Student: The target is an acylphosphatase from Frankiaceae. What is its site like?

Tutor: It is a largely helical surface, bordered by loops. The structures and binding effects here are all computed, and only experiments could confirm them.

Student: The target sequence is: MPTPPSQSATSATVGGGSAGSVEPIRLTASVFGLVQGVGFRDYVRTKGRRLGLVGSATNRPDGGVDVIAEGPAEGCDALLELLVTGHTPGRTDRVEHAIGPAVGGLAGFVRR

The starting antibody Fv, numbered sequentially along each chain, is: VH: QITLKESGPTLVKPTQTLTLTCTVSGFSLTSYNVHWIRQPPGKALEWLGVIYHDGTTEYNAAFMSRLTITKDNSKNQVVLTMNNMDPVDTATYYCARTPKYEGHFDYWGQGTLVTVSS VL: DIQMTQSPSSLSASVGDRVTITCKASQDVELFLAWYQQKPGKAPKLLIYDAFRRHTGVPDRFSGSGYGTDFTFTISSLQPEDIATYFCQQSRELPYTFGQGTKLEIK

Structure prediction before any mutation:
């Protein structure tokens, strides 16, 4: 919310508590463009944590970045909007994405 | 056009309760969070608290025993109530909004100076 | 609470000069740092958010950088209308806190 996102160890959220869905979802996205070596993964990690999400941002061999995020639907939607609009470091040329049910097994939001 | 405007008394006596109303236009209170921030003369801004888009609230611990923030989404109004005013509470009081998941204040009201004195 | 300390507290510069203001957070605020302009008797105006992003309508001469605890705000070529107090704000955690401000004057 910011709550916090502004975030204590017990909560990482910025917005108020209530989400439209109690069931977490998974966003998977592949982001192509000038997105490696420009702070993109750190930006995504930081914004993801602020949105109450767990996941990862991983450099691809082809120069893109794979993003996985799980959590509240509103948070995943906000992160996706950020990615597709290109409001991120570097230059976004194309984003491929999918939404599905959460799989679990993720801790924190990490960059790889 | 996005606007926020503070209204209420400009002079309050010590121990009295201050009530300020922030009237907003050009956006929905269900899509943005509204904060109260004050600026004592010549000093840095102090964050007082927030009411989020979903109606939950958070307060600065330094003031939380004296603060209540409420809103009426249909009237586009956010109300700050601050009890037991003291001369050190003299400040310009602002309401300002943040986007739903952000902490930067993209629009501010013009502010209202509240003087607390005998 | 996270303390935000700005440097310098005031400065004078000529039209056309490059102006640099710094902001230091007492704890890691990641990129959650904004810069505001405030003219006397007026409400603050957002210039920069997420440490480096220009808010809509803000001229290109305003820029920001930094991550973590050390942040820089730059006006690349000072204009007469840039006379104001500038301050930073962290939104990493509540309560949100503000720098004390840097008063900018024209020589």
């Amino acid at each position: 919310m910011p709550t916090p996102p502004s975030q204590s160890a017990t909560s990482a959220t910025v917005g108020g508590g209530s989400a439209g869905s109690v069931e977490p979802i998974r966003l998977t996205a592949s982001v192509f463009g000038l997105v490696q070596g420009v702070g993109f993964r750190d930006y995504v990690r930081t914004k993801g944590r602020r949105l109450g999400l767990v996941g990862s941002a991983t450099n691809r061999p082809d120069g893109g970045v794979d993003v996985i995020a799980e959590g509240p639907a509103e948070g995943c939607d906000a992160l996706l909007e950020l990615l597709v609009t290109g409001h991120t470091p570097g230059r976004t040329d194309r984003v491929e994405h999918a939404i599905g049910p959460a799989v679990g097994g993720l801790a924190g939001f990490v960059r790889r | 056009q996005i606007t926020l405007k503070e209204s209420g008394p400009t002079l309050v006596k010590p121990t009295q309760t201050l009530t300020l109303t922030c009237t907003v236009s050009g956006f929905s209170l269900t899509s943005y969070n509204v904060h109260w921030i004050r600026q004592p003369p010549g000093k840095a801004l102090e964050w007082l608290g927030v009411i989020y888009h979903d109606g939950t609230t958070e307060y600065n611990a330094a003031f939380m025993s004296r603060l209540t923030i409420t809103k009426d989404n249909s009237k586009n109004q956010v109300v700050l109530t601050m009890n037991n005013m003291d001369p050190v509470d003299t400040a310009t009081y602002y309401c300002a909004r943040t986007p739903k998941y952000e902490g930067h204040f993209d629009y501010w009201g013009q502010g209202t100076l509240v003087t607390v004195s005998s | 609470d996270i303390q935000m300390t700005q440097s310098p507290s005031s400065l004078s510069a000529s039209v056309g000069d490059r102006v640099t203001i710094t902001c230091k957070a007492s704890q890691d605020v990641e990129l959650f740092l904004a810069w505001y302009q405030q003219k006397p008797g007026k409400a603050p105006k957002l210039l920069i958010y997420d440490a480096f992003r220009r808010h809509t309508g803000v001229p290109d001469r305003f820029s920001g950088s930094g991550y973590g605890t050390d942040f820089t705000f730059t006006i690349s070529s000072l204009q007469p209308e840039d006379i104001a107090t500038y301050f930073c704000q962290q939104s990493r955690e509540l309560p949100y806190t503000f720098g004390q401000g840097t008063k900018l004057e024209i020589k």

Could light leucine 31 to phenylalanine cost the binder some of its grip?

Tutor: No, the predicted grip tightens greatly, and this variant becomes the incumbent. The starting design has no reliable placement on the target, whereas light Phe31, in CDR-L1, rests against target Asp42 and Tyr43. Its broad ring plausibly gives the antibody a seat on that helix.

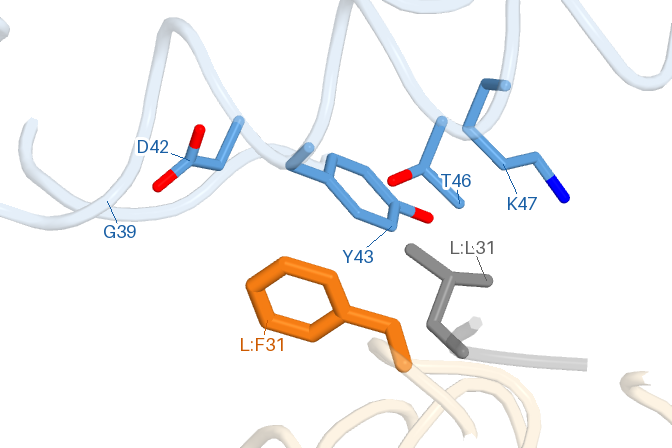
Light leucine 31 to phenylalanine, with the old side chain gray, the new one orange, and target residues including Asp42 and Tyr43 blue. These views use one predicted model apiece and draw its polar contacts as dashes; the discussion ignores those that don't recur across predictions.

Student: How does light phenylalanine 31 to isoleucine compare with the incumbent in affinity?

Tutor: It is predicted to fall short, so phenylalanine stays. Isoleucine keeps target Tyr43 but trades Asp42 for Thr46 and Lys47. The binder shifts, and light Phe52 loses target Thr88. With leucine also inferior, a flat ring seems to matter beyond hydrophobicity alone.

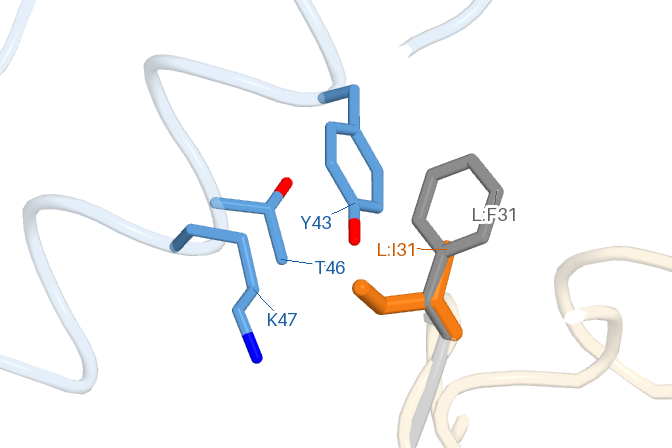
Light phenylalanine 31 to isoleucine near target Tyr43, Thr46 and Lys47, with the old binder overlaid on the new pose.

Student: Evaluate light aspartate 50 to glutamine.

Tutor: It is expected to underperform the incumbent by far. Light Asp50, in CDR-L2, packs against and hydrogen-bonds to target Tyr43 while forming a salt bridge with Lys47. Neutral glutamine cannot keep that bridge, which may be why no dependable pose emerges.

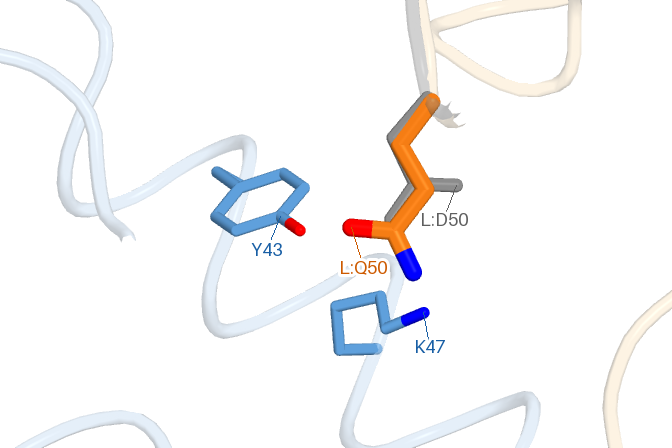
Light aspartate 50 to glutamine, overlaid on the earlier pose beside target Tyr43 and Lys47.

Student: Could heavy aspartate 54 to leucine, with light aspartate 50 to valine, weaken the hold?

Tutor: Yes, the modelled hold loosens sharply, and the placement becomes uncertain. Heavy Asp54, in CDR-H2, has no stable contact to lose, while valine removes light Asp50's polar bonds to target Tyr43 and Lys47. I suspect the light mutation, though this pair cannot separate them.

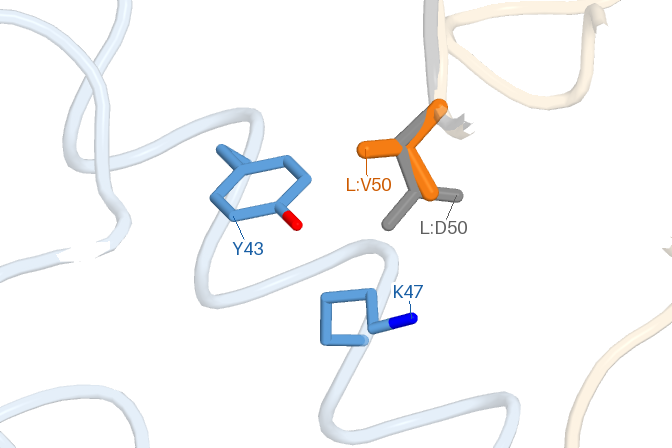
Light aspartate 50 to valine, overlaid on the earlier pose beside target Tyr43 and Lys47.

Student: How does heavy tyrosine 52 to tryptophan, with heavy glutamate 58 to aspartate, compare?

Tutor: Its predicted affinity closely matches the incumbent, which stays. Both positions lie in CDR-H2. As the pose moves, the ring leaves target Met1 and Pro4 for Val14 and Gly15, and the shortened acid loses a glancing contact with Pro5. Light Tyr96 gains a hydrogen bond to the backbone of target Thr13. The gains and losses appear to cancel.

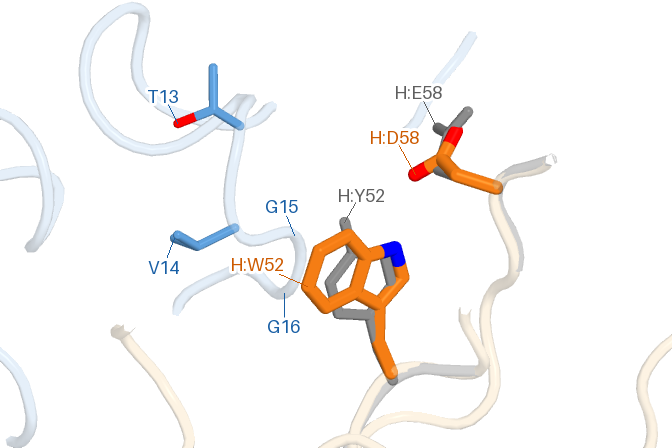
Heavy tyrosine 52 to tryptophan and glutamate 58 to aspartate, with target Thr13 through Gly16 and the old binder overlaid on the new pose.

Student: Assess heavy threonine 56 to valine together with light phenylalanine 52 to histidine.

Tutor: The pair is predicted to bind far worse, with no trustworthy pose. Heavy Thr56, in CDR-H2, makes no lasting contact, but light Phe52, in CDR-L2, lies against target Tyr43, Thr88 and Pro89. The smaller, more polar histidine may suit that patch poorly, although neither mutation is tested alone.

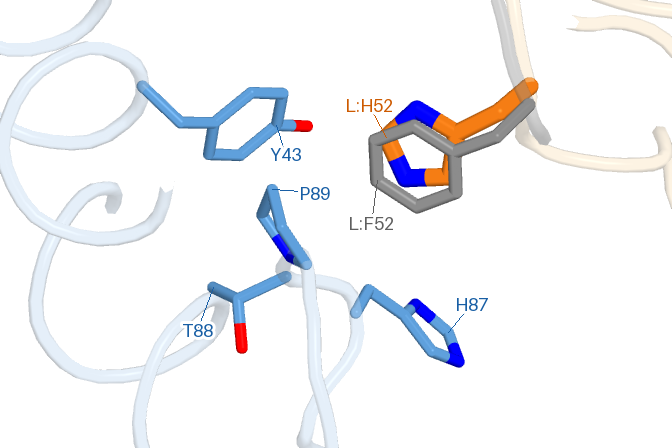
Light phenylalanine 52 to histidine beside target Tyr43, His87, Thr88 and Pro89.

Student: Could light aspartate 50 to glutamate cost some grip?

Tutor: Yes, the computed grip loosens greatly, and the binder has no clear placement. Glutamate keeps the charge but adds a methylene group. Aspartate's bonds to target Tyr43 and Lys47 therefore seem to depend on exact reach, with charge alone insufficient.

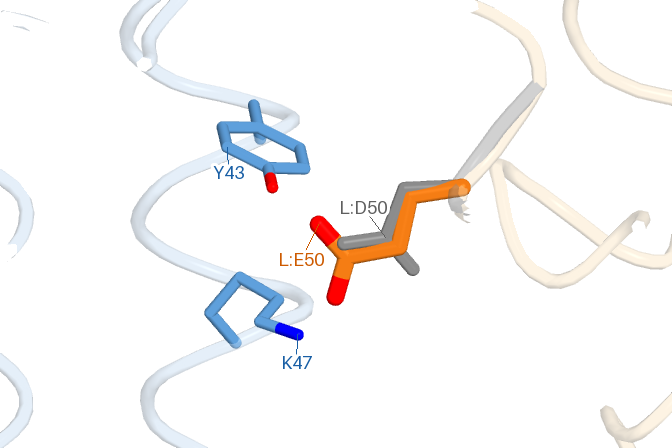
Light aspartate 50 to glutamate, overlaid on the earlier pose beside target Tyr43 and Lys47.

Student: Where does heavy tyrosine 52 to alanine stand against the incumbent?

Tutor: It is about level in predicted affinity and is not kept. The ring's contacts with target Met1 and Pro4 go, and the binder resettles with heavy Ala52 and Asn33 against target Val14. Heavy Asp54 hydrogen-bonds to the backbone of target Gly16, and light Phe31 replaces light Glu30 against target Thr46. These new contacts may compensate.

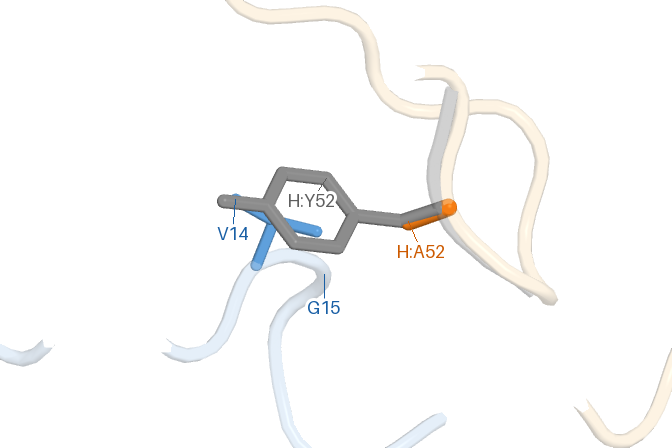
Heavy tyrosine 52 to alanine near target Val14 and Gly15, with the old binder overlaid on the new pose.

Student: Evaluate heavy glutamate 102 to leucine.

Tutor: It is expected to underperform badly, with no convincing pose. Heavy Glu102, in CDR-H3, forms a salt bridge with target Lys47, which leucine cannot do. That lysine appears to want an acidic partner from each antibody chain.

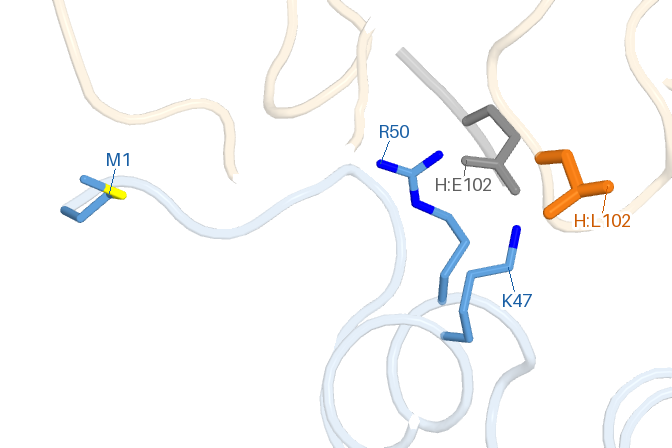
Heavy glutamate 102 to leucine with target Met1, Lys47 and Arg50.

Student: Could light arginine 53 to alanine loosen the grip?

Tutor: Yes, the predicted grip loosens. This CDR-L2 arginine hydrogen-bonds to target Tyr43 and His87 and leans on the latter. Alanine holds neither, presumably being too short and nonpolar. Light Phe31 picks up target Thr46 in the shifted pose, apparently too little to compensate.

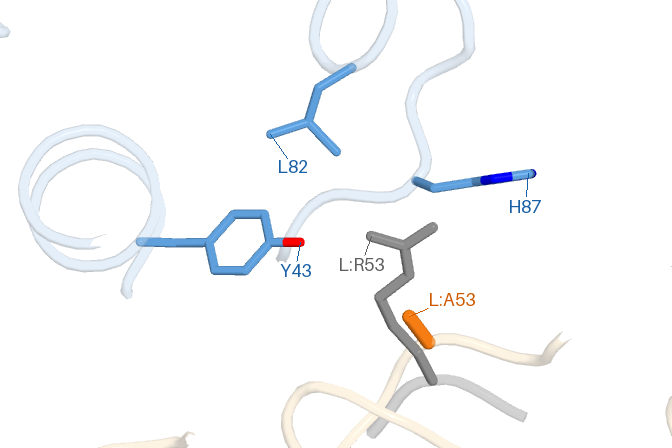
Light arginine 53 to alanine with target Tyr43, Leu82 and His87.

Student: How does heavy glutamate 58 to aspartate compare on its own?

Tutor: It closely matches the incumbent in modelled affinity and is set aside. Glutamate only grazes target Pro5, and aspartate finds no steady partner as the pose moves, so that contact seems dispensable.

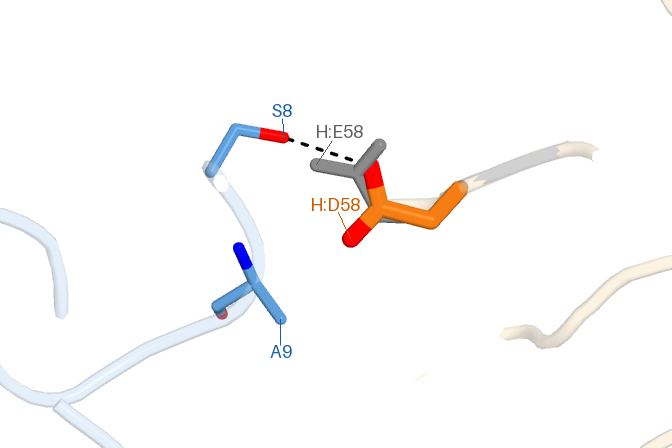
Heavy glutamate 58 to aspartate, with target Ser8 and Ala9 and the old binder overlaid on the new pose.

Student: Assess light phenylalanine 32 to valine with light glutamate 93 to glutamine.

Tutor: The pair is predicted to underperform. In CDR-L1, valine keeps the ring's contact with target Arg50 but loses Thr46. In CDR-L3, glutamine gives up a faint touch on target Pro2. The pose shifts, and light Glu30 also stops packing against target Thr46. Heavy Glu102 gains a salt bridge to target Arg50, and light Tyr67 meets target Asp42. Thinner coverage of Thr46 may outweigh those gains, but neither mutation is isolated.

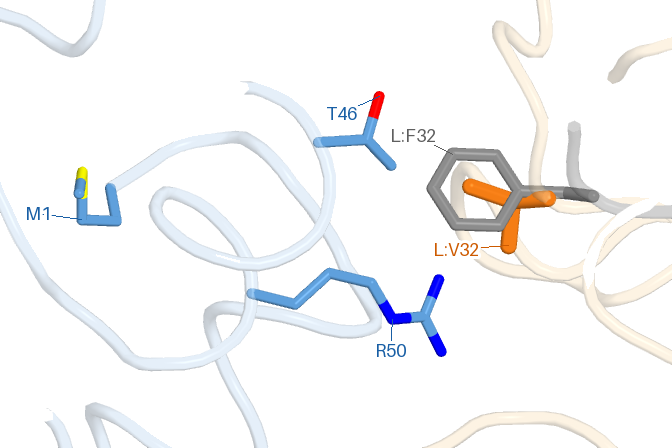
Light phenylalanine 32 to valine with target Met1, Thr46 and Arg50.

Student: Could heavy tyrosine 52 to tryptophan, by itself, cost some grip?

Tutor: No, the predicted grip tightens, making this the incumbent. The pose changes, and the larger ring exchanges target Met1 and Pro4 for the stretch from Ala12 to Gly15. Target Thr13 also gains packing from light Leu94 and a hydrogen bond from light Tyr96 to its backbone. The broader contact may help, though it does not clearly explain why the benefit vanishes alongside the otherwise neutral heavy Asp58.

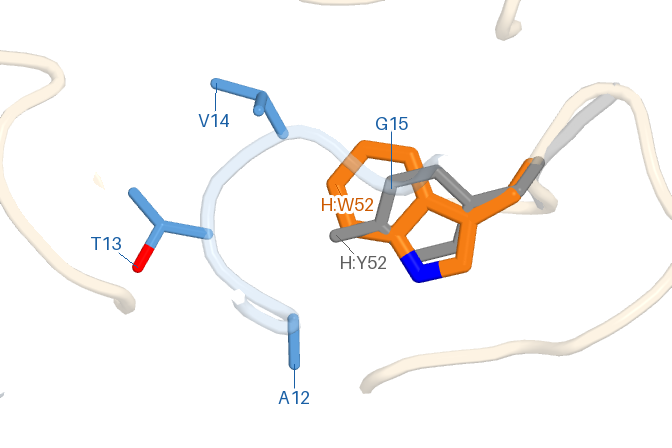
Heavy tyrosine 52 to tryptophan near target Ala12 through Gly15, with the old binder overlaid on the new pose.

Student: How does light arginine 92 to phenylalanine compare with that incumbent?

Tutor: Predicted affinity is much the same, so arginine stays. This CDR-L3 arginine only brushes target Ser6, Gln7, Thr13 and Arg50, while phenylalanine uses its own backbone to hydrogen-bond to Thr13. Light Glu30 gains a hydrogen bond to target Thr46, but light Ser91 loses one to target Arg50, seemingly an even trade.

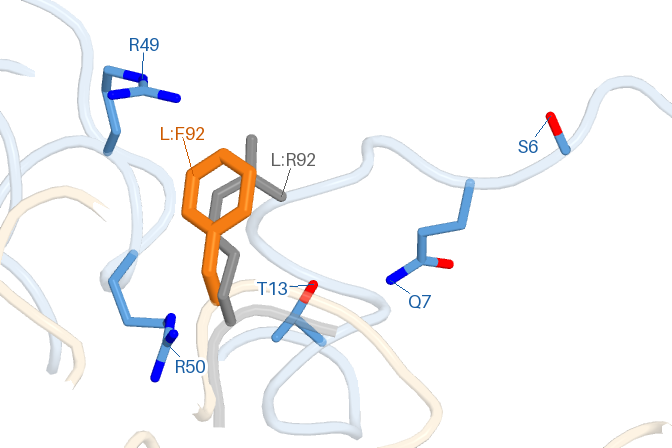
Light arginine 92 to phenylalanine with target Ser6, Gln7, Thr13, Arg49 and Arg50.

Student: Evaluate heavy tryptophan 52 to leucine with light aspartate 50 to leucine.

Tutor: Expected binding is far weaker, and no reliable pose remains. The variant removes both the ring against target Ala12 through Gly15 and the acid holding Tyr43 and Lys47. Since heavy position 52 tolerates alanine, while every replacement of light Asp50 fares badly, the light mutation is the likelier cause.

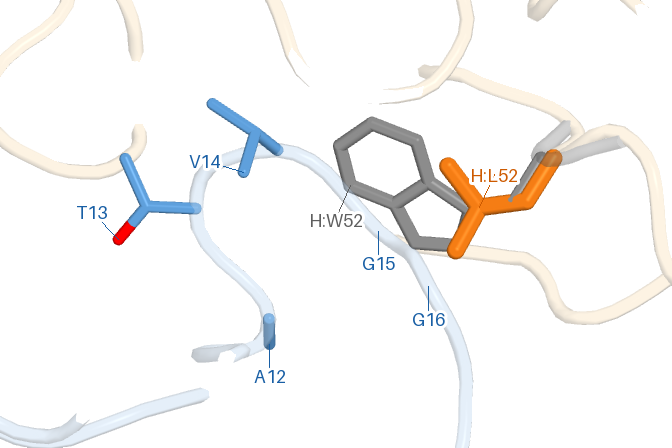
Heavy tryptophan 52 to leucine, overlaid on the earlier pose beside target Ala12 through Gly16.

Student: Could heavy lysine 100 to arginine, with light phenylalanine 32 to glutamate, weaken the hold?

Tutor: No, the computed hold tightens, and both are carried forward. Heavy Arg100, in CDR-H3, preserves lysine's salt bridge to target Glu74. Light Glu32 still lies against target Thr46 and Arg50 and adds a salt bridge to the latter.

As the pose adjusts, the backbone of heavy Glu102 hydrogen-bonds to target Arg50, light Glu30 trades packing for a hydrogen bond at target Thr46, and light framework Tyr67 meets target Asp42. Heavy Trp52 and light Leu94 lose target Thr13. The added charge pairing is a plausible explanation, but the credit belongs to the two mutations together.

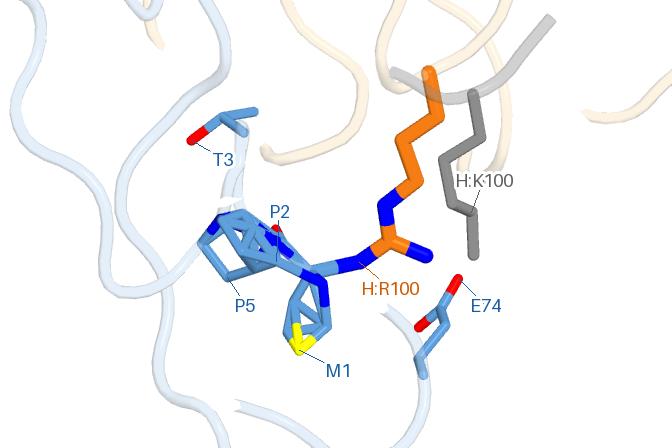
Heavy lysine 100 to arginine with target residues including Met1, Pro2 and Glu74.

Student: How does light glutamate 93 to lysine compare?

Tutor: It matches the incumbent closely in predicted affinity and is not adopted. Although the pose moves, neither side chain steadily engages the target, which may be why reversing the charge matters so little.

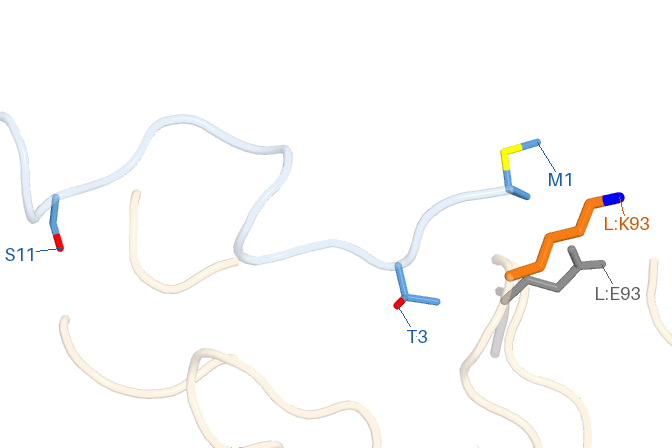
Light glutamate 93 to lysine with target Met1, Thr3 and Ser11.

Student: Which design is best overall?

Tutor: The one carrying light Phe31 and Glu32 with heavy Trp52 and Arg100. It has a confidently modelled interface and is predicted to bind far better than the start. Its sequence is: VH: QITLKESGPTLVKPTQTLTLTCTVSGFSLTSYNVHWIRQPPGKALEWLGVIWHDGTTEYNAAFMSRLTITKDNSKNQVVLTMNNMDPVDTATYYCARTPRYEGHFDYWGQGTLVTVSS VL: DIQMTQSPSSLSASVGDRVTITCKASQDVEFELAWYQQKPGKAPKLLIYDAFRRHTGVPDRFSGSGYGTDFTFTISSLQPEDIATYFCQQSRELPYTFGQGTKLEIK

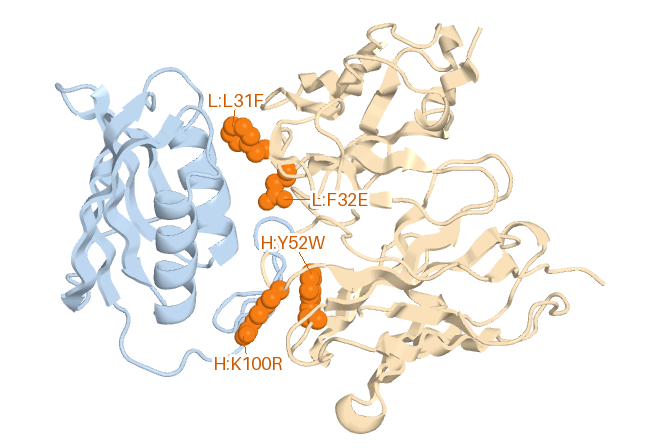
The whole final complex, with the target pale blue, the binder pale orange, and side chains that differ from the start as orange spheres.

Student: What does this target want from a binder?

Tutor: The predictions favor acids facing its basic helix: light Asp50 and heavy Glu102 at target Lys47, light Glu32 at target Arg50, and light Glu30 at target Arg49. Around target Tyr43, they favor phenylalanines at light positions 31 and 52, with light Arg53 supplying hydrogen bonds. Target Glu74 meets a base, heavy Arg100, and a ring, heavy Tyr101. Tryptophan is favored at heavy position 52, although it is not among the final design's steady contacts.

Heavy position 58 and light positions 92 and 93 tolerate the single mutations tried. The predictions argue against aliphatic side chains at light position 31, trimming light Arg53, making heavy position 102 hydrophobic, and replacing light Asp50, even with another acid.